Q: What surface of the target does this nanobody cover?

A: The target is a regulator of ribonuclease activity B domain-containing protein from Alteromonadaceae. The binder covers a helix, the neighbouring strands and the N-terminal loop. Every structure and binding effect here comes from computation, with no experiment behind it.

Q: These are the starting sequences, numbered sequentially rather than by an antibody scheme.

Target: MLGIDTFPEDDQTSQILAEMAESGIDLSQEMKIDFIGAFEFKETAEEAIKIVESLVISGRQFETVKLAKPEFGGGVELIASLTLVPTQEVITEIDDAFTTCIENLRGYSDGWGVELEM

Binder: QVQLVESGGGSVQPGGSLRLSCVVSGYNIRIIYAGWFRQVPGKGLEWVSGISSRSGTTYYADSVKGRFTISQDNAKNTVYLQMNSLKPEDTAMYYCAARVLDLTKLYPRHYWGKGTQVTVSS

The two are predicted to dock like this:
Amino acid sequence: MLGIDTFPEDDQTSQILAEMAESGIDLSQEMKIDFIGAFEFKETAEEAIKIVESLVISGRQFETVKLAKPEFGGGVELIASLTLVPTQEVITEIDDAFTTCIENLRGYSDGWGVELEM
Amino acid sequence: QVQLVESGGGSVQPGGSLRLSCVVSGYNIRIIYAGWFRQVPGKGLEWVSGISSRSGTTYYADSVKGRFTISQDNAKNTVYLQMNSLKPEDTAMYYCAARVLDLTKLYPRHYWGKGTQVTVSS
Repeated sequence: MLGIDTFPEDDQTSQILAEMAESGIDLSQEMKIDFIGAFEFKETAEEAIKIVESLVISGRQFETVKLAKPEFGGGVELIASLTLVPTQEVITEIDDAFTTCIENLRGYSDGWGVELEM
Repeated sequence: QVQLVESGGGSVQPGGSLRLSCVVSGYNIRIIYAGWFRQVPGKGLEWVSGISSRSGTTYYADSVKGRFTISQDNAKNTVYLQMNSLKPEDTAMYYCAARVLDLTKLYPRHYWGKGTQVTVSS
């Protein structure tokens, strides 16, 4: 497992949001945000679904949790999604809780993204 | 699609220098941060150096501080690792890794290159 802690940029969320805003994305509206966990084995990822579904972060729960095949590489991705206005504070809070949950389940948090409706 | 391609590896004698390059290719992308990892066969992956693309802040493992320099050319989506005063213990496969935002999907992801071999021996 790669150590994300050895890539020591604590404000990656603010940098990602800034790049989106500079590219013309309107961050003031609600958007569907995906949080991605990576697992080596499908069985471990399947066990994680219900645990992630039950996670509550400041009154929010994920609206969907599903498994997907990674775009690159092997293993299985777990994608947990919810709709919110993507501020640095909210994204960071959810990402921290998601990461802790995923790591306790022998997964690796692989970041977050915004789903485009189309 | 986003791809990372390393180059610049090779064989050198102790005390020599090499410059690694990592070209990040893709349509409408922004590098968020990038870095280098290395692996000796049979051992775990070791982080070497990283750079925050937007701030330009650089980070180094203790084992390479003062000898290696990471840099970037954002116009070319390229990250470099200048390796000076090379030692036999620097022998490894060097991998570029980056978190890259694809603006057509709004999905910052981690990507890895296939590696470039660095061998330091007499």

Each round alters the binder's best version so far, the parent. What comes of leucine 103 to alanine with leucine 106 to alanine, in CDR3?

A: Leu103 touches target Ser23, while Leu106 lies against Met20, Ile25, Val114 and Leu116 and pairs backbones with Val114. The swaps are predicted to weaken binding greatly. No reliable pose emerges, probably because alanines cover too little of this hydrophobic patch.

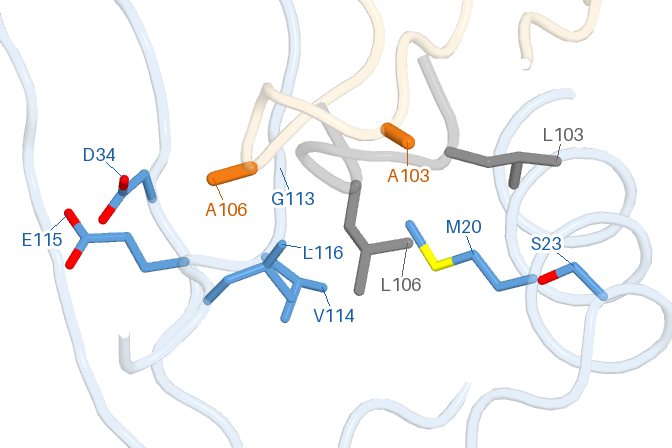
Both alanine swaps near target Met20, Ser23 and Val114, with old side chains gray, new ones orange and target residues blue. Dashes in these pictures mark polar contacts in a single prediction; the text goes by what most predictions agree on, which may be fewer bonds.

Q: What about serine 55 to glycine with leucine 106 to valine?

A: Ser55, in CDR2, has no steady partner; Leu106 covers that patch. Predicted binding is about unchanged. Valine loses target Ile25 but keeps the other contacts, so a smaller hydrophobic group seems sufficient.

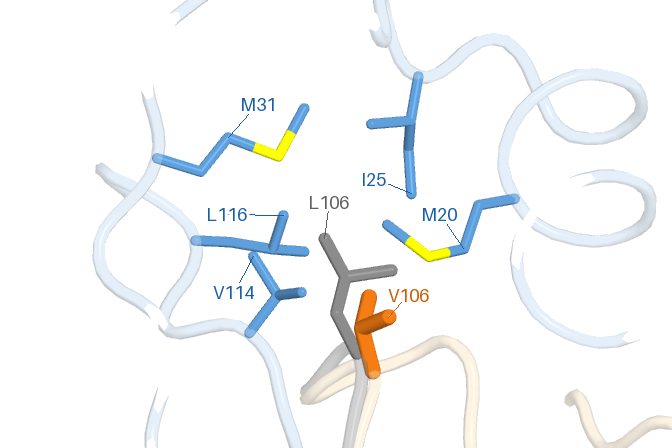
Leucine 106 to valine, beside target Met20, Ile25, Val114 and Leu116.

Q: And arginine 54 to aspartate with tyrosine 111 to isoleucine?

A: Arg54 touches target Gln15 and forms salt bridges with Glu19 and Glu22; Tyr111 makes no lasting contact. The variant is level by the score. Neither new residue engages the target, but the pose differs, so those bridges may still matter in the original one.

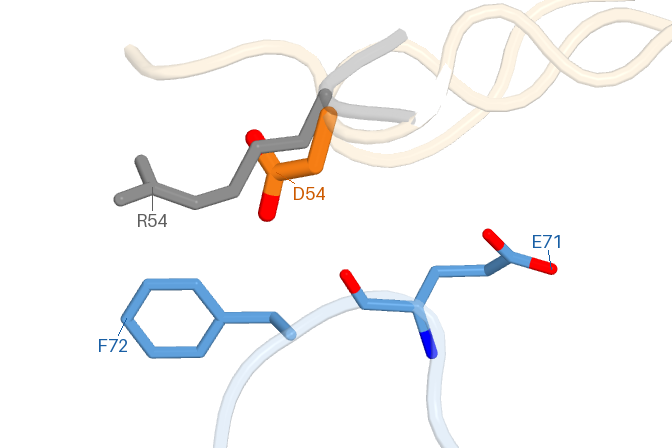
Arginine 54 to aspartate, with target Glu71 and Phe72.

Q: Arginine 30 to glycine with tyrosine 59 to phenylalanine?

A: Arg30, in CDR1, pairs with target Glu19. Tyr59, in CDR2, rests on Pro8 and hydrogen-bonds to Glu9. This is expected to be a far weaker binder, and its placement is uncertain. Removing both links to glutamates may be why.

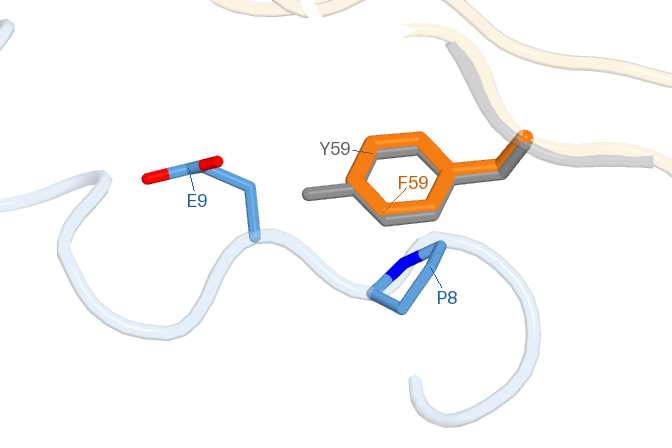
Tyrosine 59 to phenylalanine, near target Pro8 and Glu9.

Q: How do arginine 54 to asparagine and tyrosine 59 to aspartate fare?

A: The old residues reach target Glu19, Glu22 and Glu9. The result is inferior by the score, without a dependable pose. Trading a positive charge for a negative one plausibly suits this acidic surface poorly.

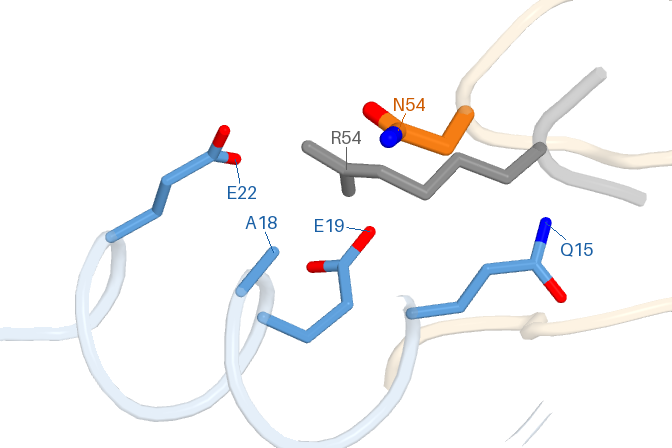
Arginine 54 to asparagine, near target Gln15, Glu19 and Glu22.

Q: Tyrosine 59 to phenylalanine with histidine 110 to threonine?

A: Tyr59 hydrogen-bonds to target Glu9, and binder His110 to target Asp110. Predicted binding holds steady. Phe59 keeps Pro8, Thr110 grazes Phe7, and binder Arg99 takes over target Asp110. The tyrosine hydroxyl looks dispensable, which casts suspicion on the earlier loss of Arg30.

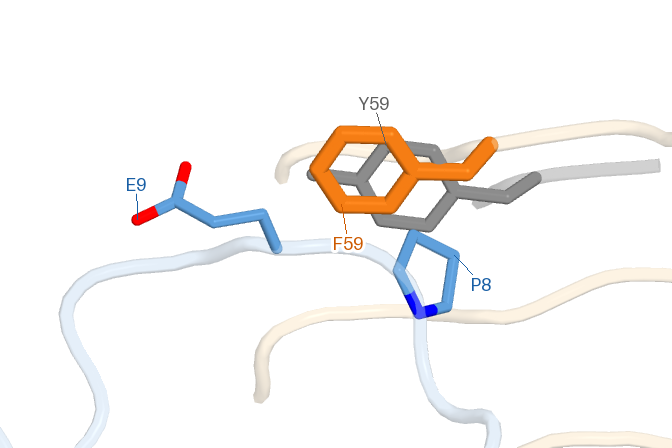
Tyrosine 59 to phenylalanine, beside target Pro8 and Glu9.

Q: Glycine 35 to arginine with arginine 54 to tyrosine?

A: Gly35 just brushes target Phe7, and Arg54 bridges the helix glutamates. The pair is predicted to weaken binding sharply, leaving no credible pose. Arginine may crowd the glycine's space, and tyrosine cannot form salt bridges.

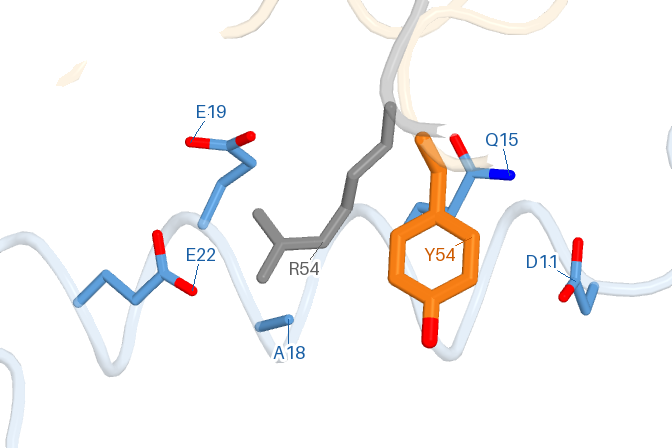
Arginine 54 to tyrosine, near target Gln15, Glu19 and Glu22.

Q: Serine 52 to methionine with tyrosine 59 to arginine, both in CDR2?

A: Ser52 hydrogen-bonds to target Gln15, and Tyr59 meets Pro8 and Glu9. Together the swaps are predicted to strengthen binding, and both enter the parent. Met52 spreads across Phe7, Asp11, Gln12 and Gln15, while Arg59 touches Phe7 and bonds to the Thr6 backbone. Broader packing there may explain the gain.

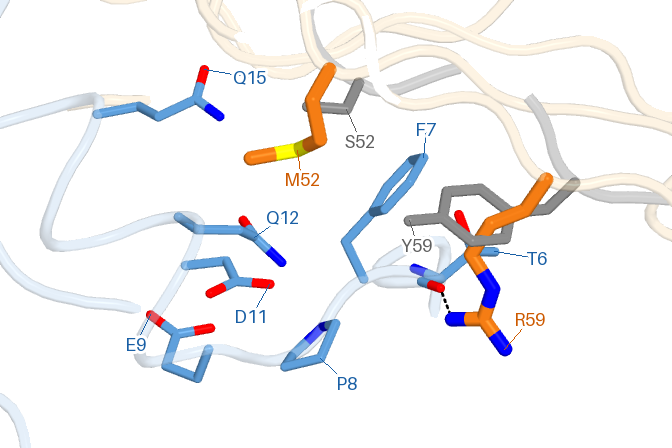
The swaps at 52 and 59, among target Thr6, Phe7, Gln12 and Gln15.

Q: Isoleucine 32 to leucine with methionine 52 to serine?

A: Ile32, in CDR1, sits against target Ile16, and Met52 spans Phe7 and the helix. This variant is far inferior by the score and cannot be placed reliably. The starting design has a pose with Ser52, so leucine's different branching may contribute.

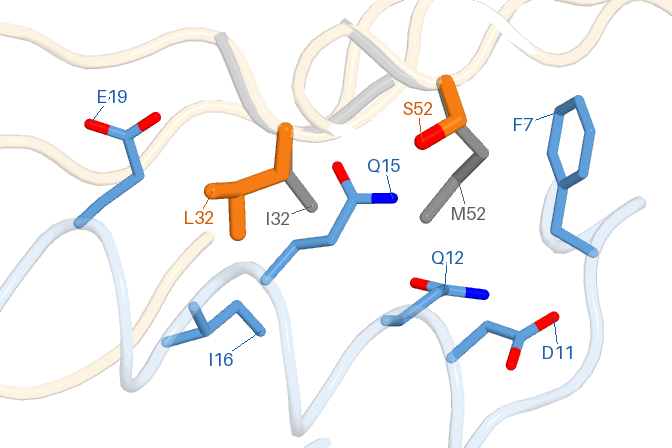
The swaps at 32 and 52, near target Phe7, Gln12 and Ile16.

Q: Lysine 105 to glutamine alone?

A: Lys105 only skims target Val114 and Leu116. No real change in binding is predicted. Glutamine skims the same residues, suggesting the charge matters little here.

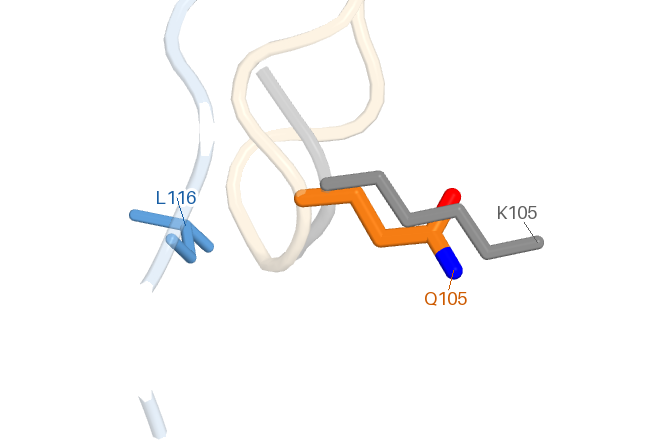
Lysine 105 to glutamine, beside target Leu116.

Q: Tyrosine 33 to alanine with histidine 110 to glutamate?

A: Tyr33 touches target Phe7 and Gln12, His110 touches Ile4, and both hydrogen-bond to Asp5. The variant is expected to be a stronger binder and becomes the parent. Ala33 lightly meets Gln12, Glu110 lies against Met1, and binder Thr57 gains Phe7. These sparser contacts don't explain the gain.

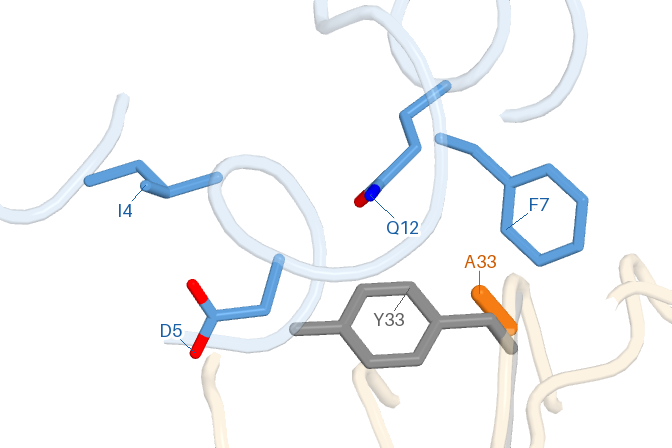
Tyrosine 33 to alanine, near target Asp5, Phe7 and Gln12.

Q: Proline 108 to asparagine, in CDR3?

A: Pro108 rests on target Ile16. The swap is predicted to strengthen binding greatly and is carried forward. Asn108 keeps Ile16, packs against Trp112, and hydrogen-bonds to the Trp112 backbone through both its own backbone and its side chain. Proline lacks a backbone NH, so replacing it probably lets the loop pair more fully with this strand.

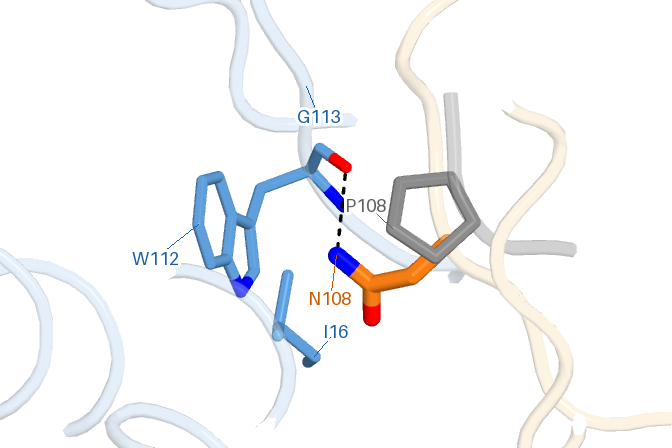
Proline 108 to asparagine, beside target Ile16, Trp112 and Gly113.

Q: Methionine 52 to leucine with asparagine 108 to leucine?

A: Met52 covers target Phe7, Gln12 and Gln15; Asn108 holds Ile16 and Trp112. A weaker binder is expected. Leu52 trades Gln15 for Asp10, while Leu108 keeps the backbone pairing but loses the side-chain bond and packing with Trp112. Either change could be responsible.

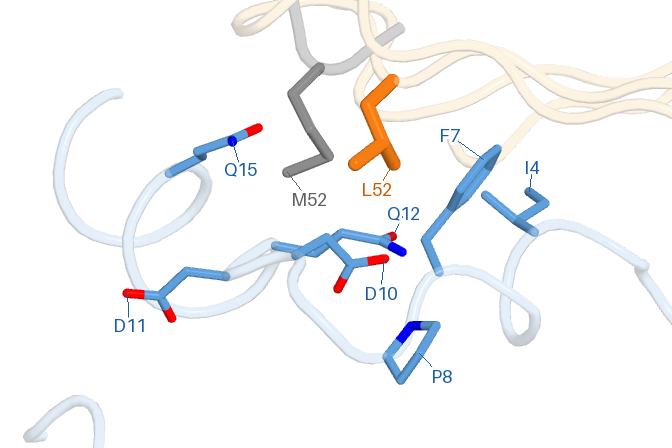
Methionine 52 to leucine, among target Phe7, Asp10, Gln12 and Gln15.

Q: Alanine 33 to proline?

A: Ala33 lies against target Gln12. The swap is predicted to weaken binding severely, and no convincing pose remains. Proline's rigid ring and missing NH may distort the end of CDR1.

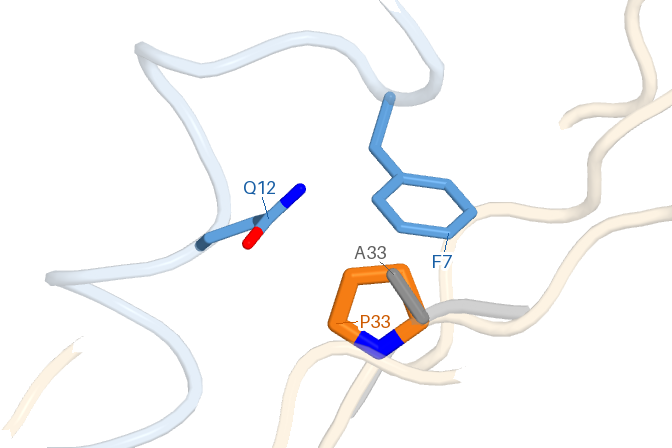
Alanine 33 to proline, near target Phe7 and Gln12.

Q: Arginine 30 to tryptophan with leucine 106 to tyrosine?

A: Arg30 makes its salt bridge with target Glu19, and Leu106 contacts Ile25, Val114 and Leu116. The pair is inferior by the score. Trp30 still hydrogen-bonds to Glu19 but has no charge. Tyr106 reaches Met20 and bonds to Ser23, which binder Leu103 loses. The missing salt bridge is a plausible cause.

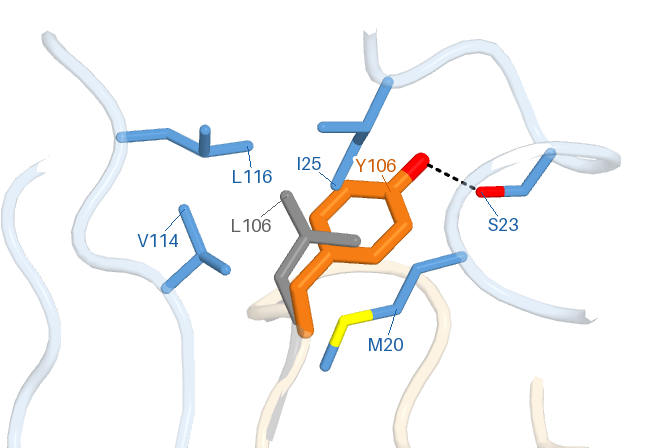
Leucine 106 to tyrosine, among target Met20, Ser23, Ile25 and Leu116.

Q: Alanine 33 to glycine with leucine 106 to phenylalanine?

A: Ala33 touches target Gln12, and Leu106 the hydrophobic patch. Binding is predicted to stay much the same. Gly33 loses contact, while Phe106 adds Met20 and Ser23 and keeps the backbone bond to Val114. A ring apparently fits, further implicating Trp30 or the tyrosine hydroxyl in the previous round.

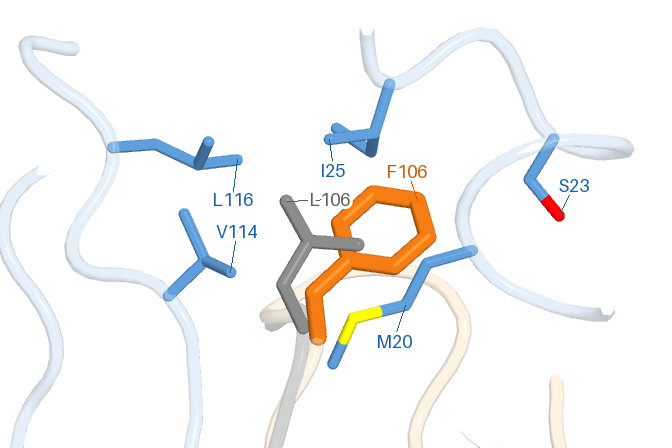
Leucine 106 to phenylalanine, among target Met20, Ser23, Ile25 and Leu116.

Q: Isoleucine 32 to leucine with arginine 99 to lysine?

A: Ile32 packs against target Gln12, Gln15 and Ile16, and Arg99 hydrogen-bonds to Gln12. This is expected to be a much weaker binder. Leu32 shifts to Ile16 and Glu19, and Lys99 only grazes Phe7 and Gln12. Even these conservative swaps seem to loosen the hold on Gln12.

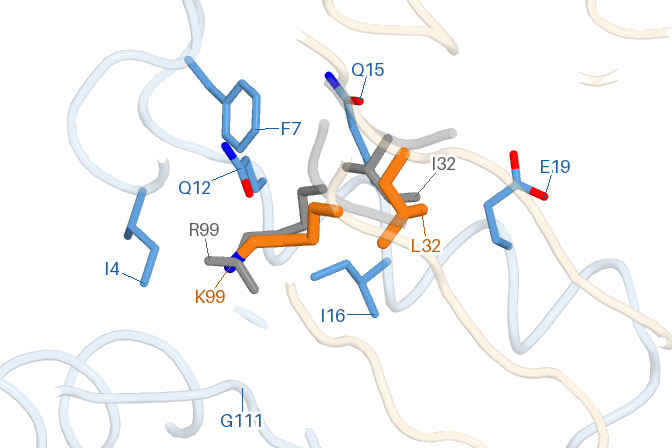
The swaps at 32 and 99, near target Gln12, Ile16 and Glu19.

Q: Tyrosine 107 to glutamine with glutamate 110 to serine?

A: Tyr107 hydrogen-bonds to target Asp34 and covers Ile36 and Gly113; Glu110 hardly reaches Leu2. The variant ties by the score. Gln107 loses only Asp34, and Ser110 remains peripheral. A new salt bridge from binder Arg59 to target Asp10 may compensate.

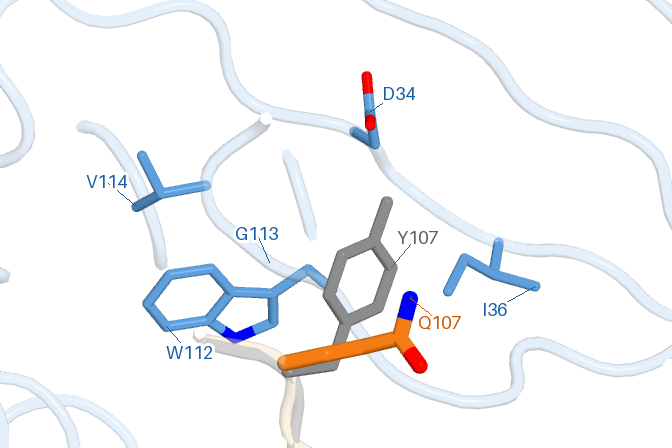
Tyrosine 107 to glutamine, beside target Asp34, Ile36 and Gly113.

Q: Which design is best overall?

A: The parent carrying Ala33, Met52, Arg59, Asn108 and Glu110. It is far superior to the start by the score, with a confidently modelled interface.

Its sequence: QVQLVESGGGSVQPGGSLRLSCVVSGYNIRIIAAGWFRQVPGKGLEWVSGIMSRSGTTRYADSVKGRFTISQDNAKNTVYLQMNSLKPEDTAMYYCAARVLDLTKLYNREYWGKGTQVTVSS

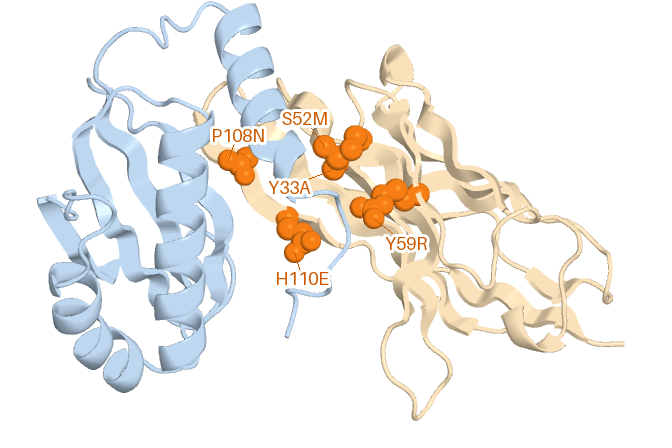
The final complex, target pale blue and binder pale orange, with changed side chains as orange spheres.

Q: What does this target want from a binder?

A: The predictions favor a CDR3 that pairs backbones with target Trp112 and Val114, using asparagine at binder position 108, the only gain traced to a single swap, and a hydrophobic side chain larger than alanine at 106. Along the helix they favor binder Ile32, Met52 and Leu101 for packing, Arg99 for target Gln12, and arginines at 30 and 54 for Glu19 and Glu22. Binder Arg109 supplies another positive charge for target Glu77 and Asp110. Position 33 does well small, while 105, 107 and 110 tolerate the polar replacements tried.

They disfavor proline at 33 or 108. Evidence from paired swaps also argues against leucine at 32, removing the charge at 30, arginine at 35, and trimming both 103 and 106 to alanine.